Target, a DUF6894 domain-containing protein from Methylobacterium (possibly one domain of it): MRSRRLSIGAVMPRYFFHVFDSDACHDHEGKELPNWQAAQVVAILHMGTILQNNAAEISVGDDWHMDVMNETGILLFRLDFSIVRSAILDQISNKYIYLDSNNKDL

Starting binder, a nanobody: QVQLQESGGGLVQAGGSLRLSCVASGRDADVDSVVWFRQAPGKERKFVAAIFGGTLSYAESVKGRFTISRDNAKNTVHLQMNSLKPEDTAVYYCHSFNFDSGDDYWGKGTQVTVSS

The site combines a helical face, including target Val41, Val42, Leu45, His46, Thr49 and Gln52, with loops bearing target Met12, Arg14 and Glu29 through Asn35. The nanobody's CDR2 meets the helix, while CDR3 and the framework reach both regions. Numbering is sequential along each chain, and residues belong to the binder unless marked as the target's. All structures and outcomes here are computed, not measured.

Step 1. Val35 grazes target Leu45, Phe52 rests against target Leu45 and His46, and Thr55 hydrogen-bonds to target Gln52. What do Val35Pro, Phe52Asp and Thr55Gln do together?

Result: Predicted affinity falls sharply, with no reliable binding geometry, so the starting design remains the current lead. Proline may distort a strand, or aspartate may bury a charge, but the effects cannot be separated.

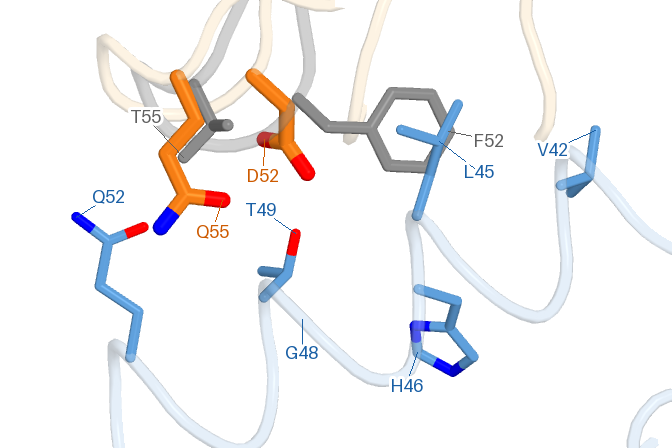
Phe52Asp and Thr55Gln laid onto the earlier pose near target Leu45, His46 and Gln52, with old side chains gray, new ones orange and target residues blue. Here and below, any dashes link polar atoms that lie close in one sampled model; a bond that most other predictions lack is treated as absent in the text.

Step 2. Gly53 in CDR2 lightly touches target Thr49 and Gln52. How does Gly53Gln fare?

Result: The modelled interaction gets weaker, and the replacement is dropped. The binder's placement is uncertain; perhaps the turn needs glycine's small size or flexibility.

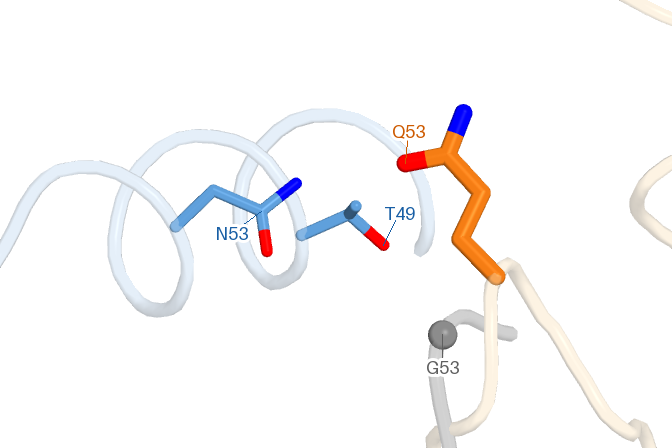
Gly53Gln beside target Thr49 and Asn53.

Step 3. Ser57 in CDR2 brushes target Leu45. What follows from Ser57Ala?

Result: Predicted affinity rises, and this becomes the current lead. Ala57 still only brushes target Leu45, and Trp106 loses its packing against target Leu33. The contacts do not explain the gain, though a methyl group may suit this nonpolar neighbor.

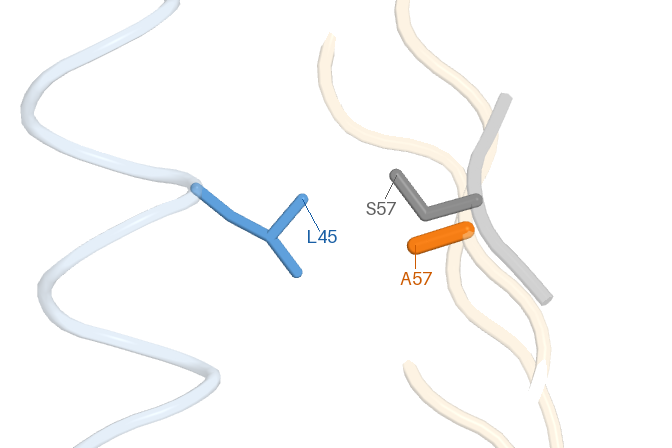
Ser57Ala beside target Leu45.

Step 4. Phe99 in CDR3 lies against target Lys31 and His46. What does Phe99Leu do?

Result: It is predicted to impair binding greatly, with no dependable pose, so Phe99 stays. Leucine probably cannot reproduce the ring's broad, flat contact.

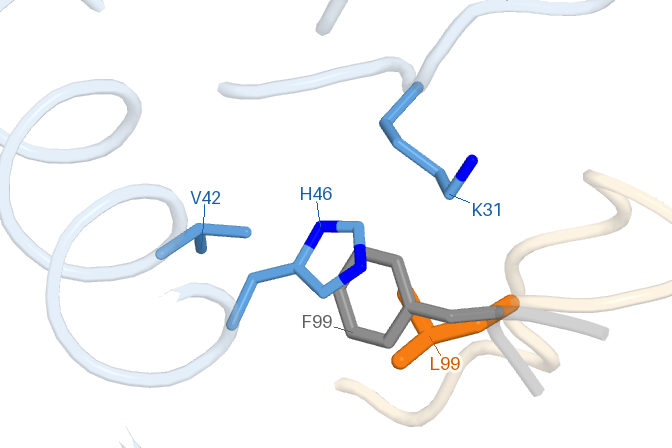
Phe99Leu among target Lys31, Val42 and His46.

Step 5. Ala50 in CDR2 skims target Leu45, while Phe99 meets target Lys31 and His46. What about Ala50Pro with Phe99Tyr?

Result: The modelled interaction gets much weaker, no clear pose emerges, and both are discarded. Proline could disturb the backbone, or tyrosine's hydroxyl could lack room.

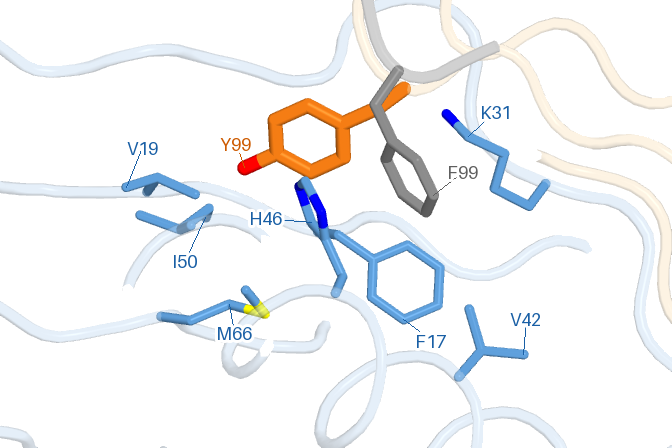
Phe99Tyr laid onto the earlier pose near target Phe17, Lys31, Val42 and His46.

Step 6. Asp104 in CDR3 forms a salt bridge with target Arg14, contacts target Lys31 and hydrogen-bonds to target Glu32's backbone. Thr55 bonds to target Gln52, and Phe99 meets target Lys31 and His46. How do Thr55Leu, Phe99Tyr and Asp104Tyr fare?

Result: Predicted affinity falls steeply, and the current lead stands. With no trustworthy pose, the loss of polar bonds is a plausible cause, though Tyr99 may also contribute.

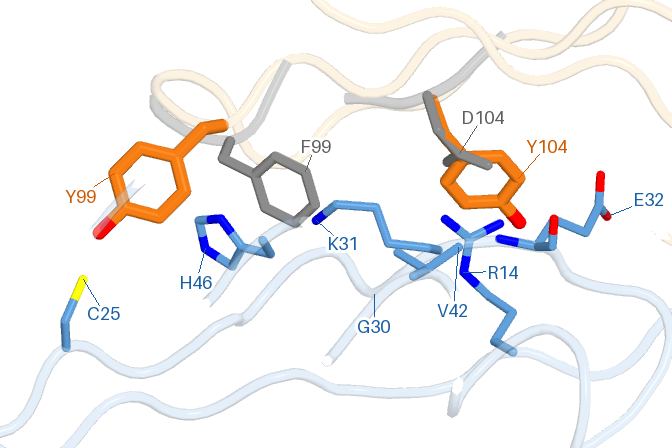
Asp104Tyr and Phe99Tyr laid onto the earlier pose near target Arg14, Lys31, Glu32 and His46.

Step 7. With its ring against target Lys31 and His46, how does position 99 respond to Phe99Pro?

Result: A large fall in predicted affinity keeps Phe99 in place. The pose is unresolved, but proline likely costs both aromatic packing and loop shape.

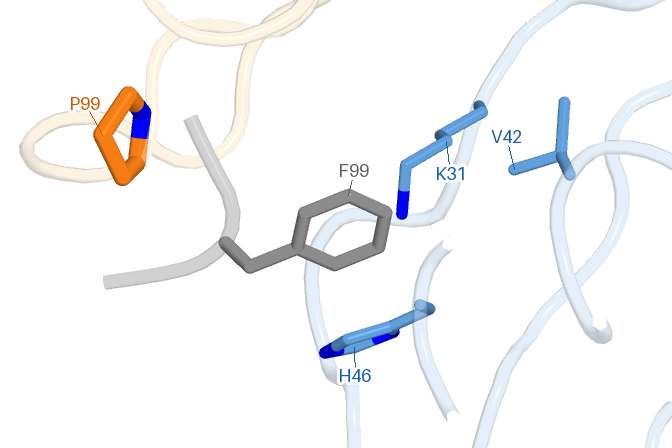
Phe99Pro among target Lys31, Val42 and His46.

Step 8. In the current lead, Phe52 covers target Val42, Leu45 and His46, and Thr55 bonds to target Gln52. What do Phe52Ile and Thr55Gln bring?

Result: The modelled interaction gets much stronger, and both are carried forward. Ile52 contacts target Val42 and Leu45, and its backbone hydrogen-bonds to target Thr49. Gln55 keeps the bond to target Gln52 while lying along target Leu45, Gly48 and Thr49. Ala57 now rests on target Leu45 too. A smaller hydrophobe and a longer polar side chain may together seat CDR2 more snugly, though neither is tested alone.

Farther away, Trp106 bonds to target Glu32 itself instead of its backbone, and Asp104 sits near that like charge. Phe97 loses target Leu33, and Gly102 loses a backbone bond to target Lys31.

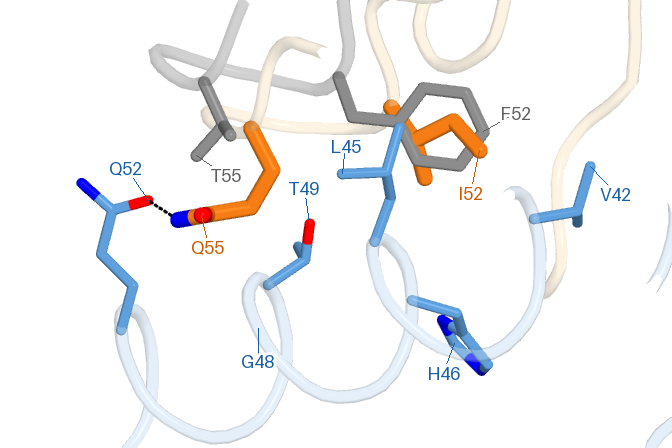
Phe52Ile and Thr55Gln along target Val42, Leu45, Thr49 and Gln52.

Step 9. Phe97 in CDR3 presses against target Lys31 and Val42. What is the effect of Phe97Leu?

Result: Predicted affinity is about unchanged, and the current lead stays. Leucine reaches the same partners, suggesting that a ring is unnecessary here.

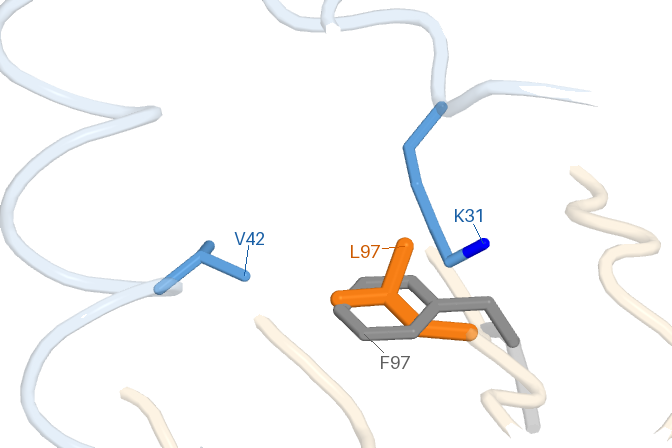
Phe97Leu beside target Lys31 and Val42.

Step 10. Val35 grazes target Val42, Gln55 spans target Leu45, Gly48, Thr49 and Gln52, and Tyr105 has no consistent target contact. How do Val35Tyr, Gln55Ile and Tyr105Phe fare?

Result: They are predicted to impair binding severely and are dropped. No reliable pose is found; crowding at position 35 or a lost hydrogen bond at 55 could be responsible.

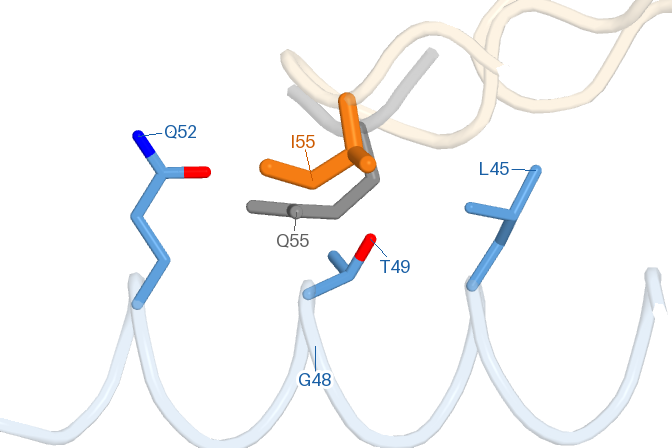
Gln55Ile laid onto the earlier pose near target Leu45, Gly48, Thr49 and Gln52.

Step 11. Gly54 brushes target Thr49 and Gln52, and Gln55 lies along the helix, bonded to target Gln52. What happens with Gly54Ser and Gln55Asn?

Result: The modelled interaction holds roughly steady, and neither is adopted. Ser54 hydrogen-bonds to target Gln52, and Asn55 to target Thr49 and Gln52. These bonds may offset the loss of glutamine's packing.

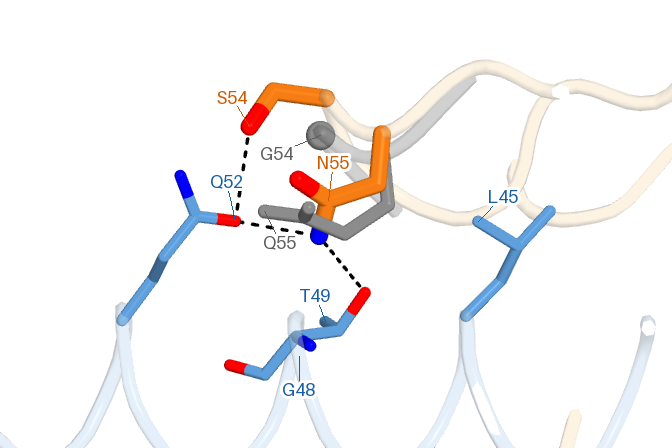
Gly54Ser and Gln55Asn near target Thr49 and Gln52.

Step 12. Leu56 in CDR2 makes glancing contact with target Leu45. What does Leu56Phe do?

Result: Predicted affinity hardly moves, so Leu56 stays. The ring likewise only skims target Leu45, probably adding little buried surface.

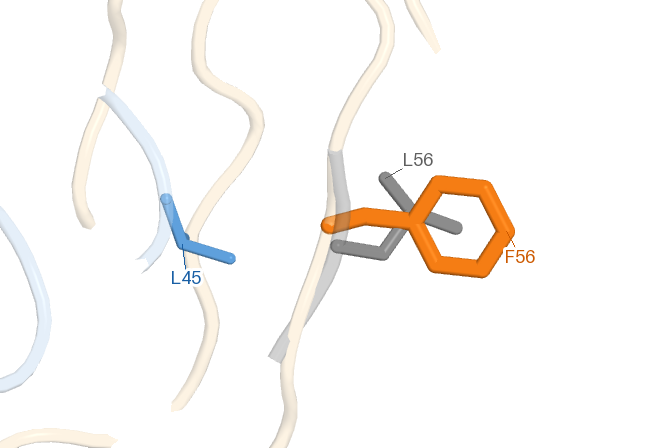
Leu56Phe beside target Leu45.

Step 13. Gln55 rests on target Leu45, Gly48 and Thr49 and bonds to target Gln52. What about Gln55Lys?

Result: The modelled interaction gets far weaker, without a settled pose, and Gln55 is retained. Lysine has the length but carries a charge and cannot accept hydrogen bonds, which may suit this neutral patch poorly.

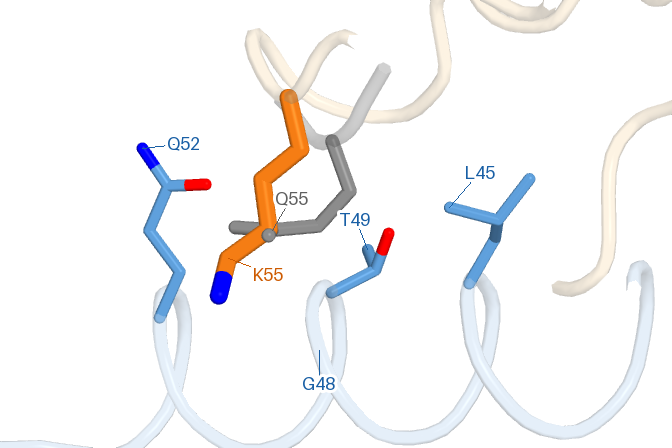
Gln55Lys near target Leu45, Gly48, Thr49 and Gln52.

Step 14. Gly102 in CDR3 lightly touches target Glu29, Gly30 and Lys31. How does Gly102Met fare?

Result: Predicted affinity falls heavily, and glycine stays. The binder cannot be placed reliably; methionine may crowd the target loop or strain the CDR3 turn.

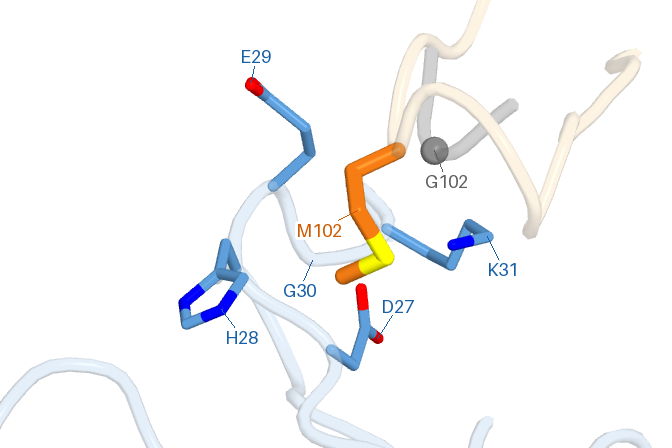
Gly102Met laid onto the earlier pose beside target Asp27 through Lys31.

Step 15. Val35 skims target Val42, Asp104 engages target Arg14, Lys31 and Glu32, and Tyr105 lacks a lasting target partner. What do Val35Thr, Asp104Ser and Tyr105Val do?

Result: The set is predicted to impair binding greatly, yields no clear pose and is discarded. As in step 6, losing the salt bridge is a plausible cause, but other replacements accompany it.

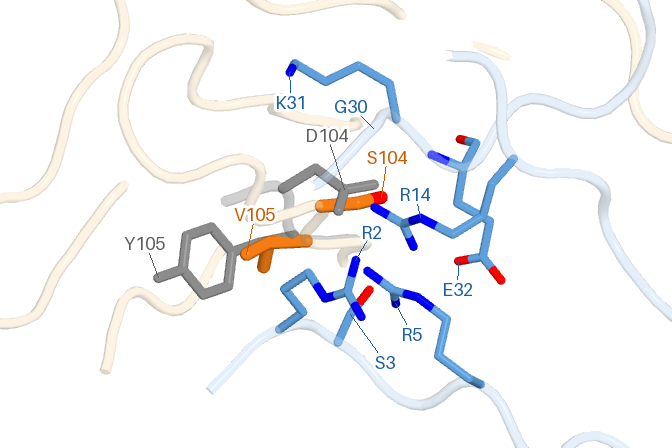
Asp104Ser and Tyr105Val laid onto the earlier pose near target Arg14, Lys31 and Glu32.

Step 16. Asp30 in CDR1 and Ser101 in CDR3 make no regular target contact, while Phe97 meets target Lys31 and Val42. What comes of Asp30Asn, Phe97Leu and Ser101Gly?

Result: Predicted affinity rises, and all three enter the current lead. Asn30 still has no steady partner, Leu97 keeps target Lys31 and Val42, and Gly101 grazes target Glu29. Asn98 gains a backbone hydrogen bond to target Lys31, while Phe99 loses a contact with target Phe17. Since Phe97Leu alone is neutral, the gain likely involves the other replacements, perhaps through glycine letting CDR3 settle differently.

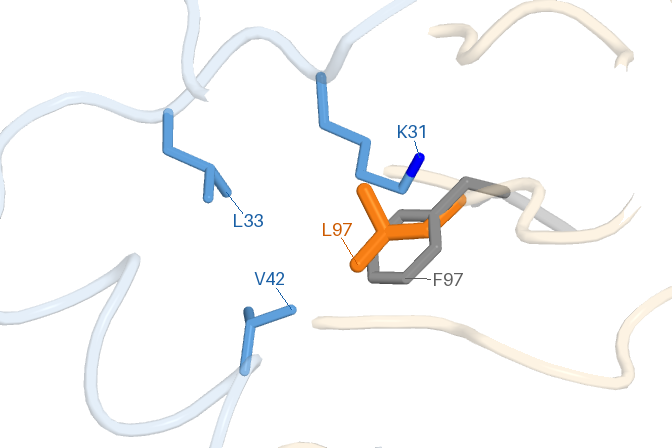
Phe97Leu among target Lys31, Leu33 and Val42.

Step 17. Ile52 contacts target Val42 and Leu45 and bonds through its backbone to target Thr49. His95 in CDR3 bonds to target Glu32's backbone. How do Ile52Phe and His95Lys fare?

Result: The modelled interaction gets weaker, and neither is kept. Lys95 preserves the bond and lies against target Glu32 and Leu33. Phe52 regains target His46 but loses the bond to target Thr49, and Gln55 loses target Leu45, Thr49 and Gln52. The ring may push CDR2 off the helix, outweighing new packing of Phe99 on target Phe17 and Trp106 on target Pro34, although Lys95 could share the blame.

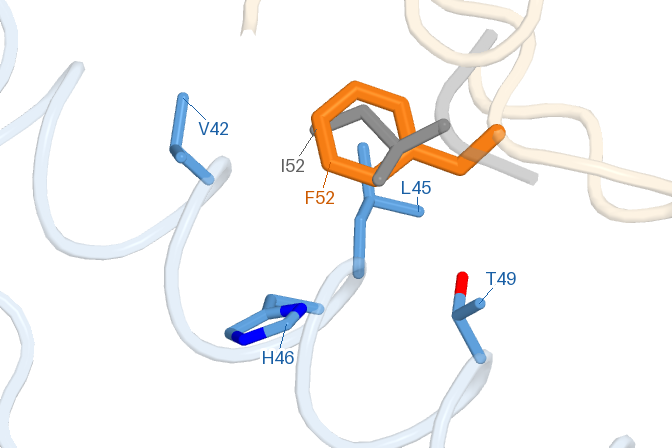
Ile52Phe near target Val42, Leu45, His46 and Thr49.

The best design overall comes from step 16, with predicted affinity far above that of the start. It carries Asp30Asn, Phe52Ile, Thr55Gln, Ser57Ala, Phe97Leu and Ser101Gly.

Final sequence: QVQLQESGGGLVQAGGSLRLSCVASGRDANVDSVVWFRQAPGKERKFVAAIIGGQLAYAESVKGRFTISRDNAKNTVHLQMNSLKPEDTAVYYCHSLNFDGGDDYWGKGTQVTVSS

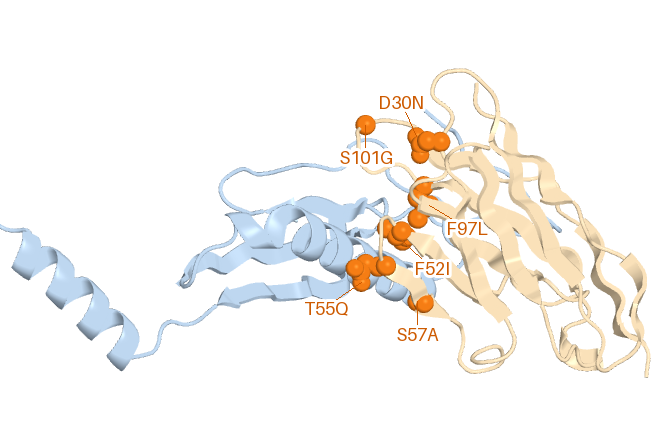
The whole final complex, with the target pale blue, the binder pale orange and side chains that differ from the start as orange spheres.

Against the target helix, the predictions favor a compact hydrophobe such as Ile52 paired with a neutral polar residue such as Gln55, plus a small Ala57. In CDR3 they favor phenylalanine at 99, accept leucine or phenylalanine at 97, and, less certainly, support keeping Asp104 opposite target Arg14. Framework Phe37, Arg45, Phe47 and Trp106, never varied here, supply further packing around target Met12, Pro34 and Val41. The predictions argue against lysine at 55, leucine or proline at 99, and long side chains in place of Gly53 or Gly102.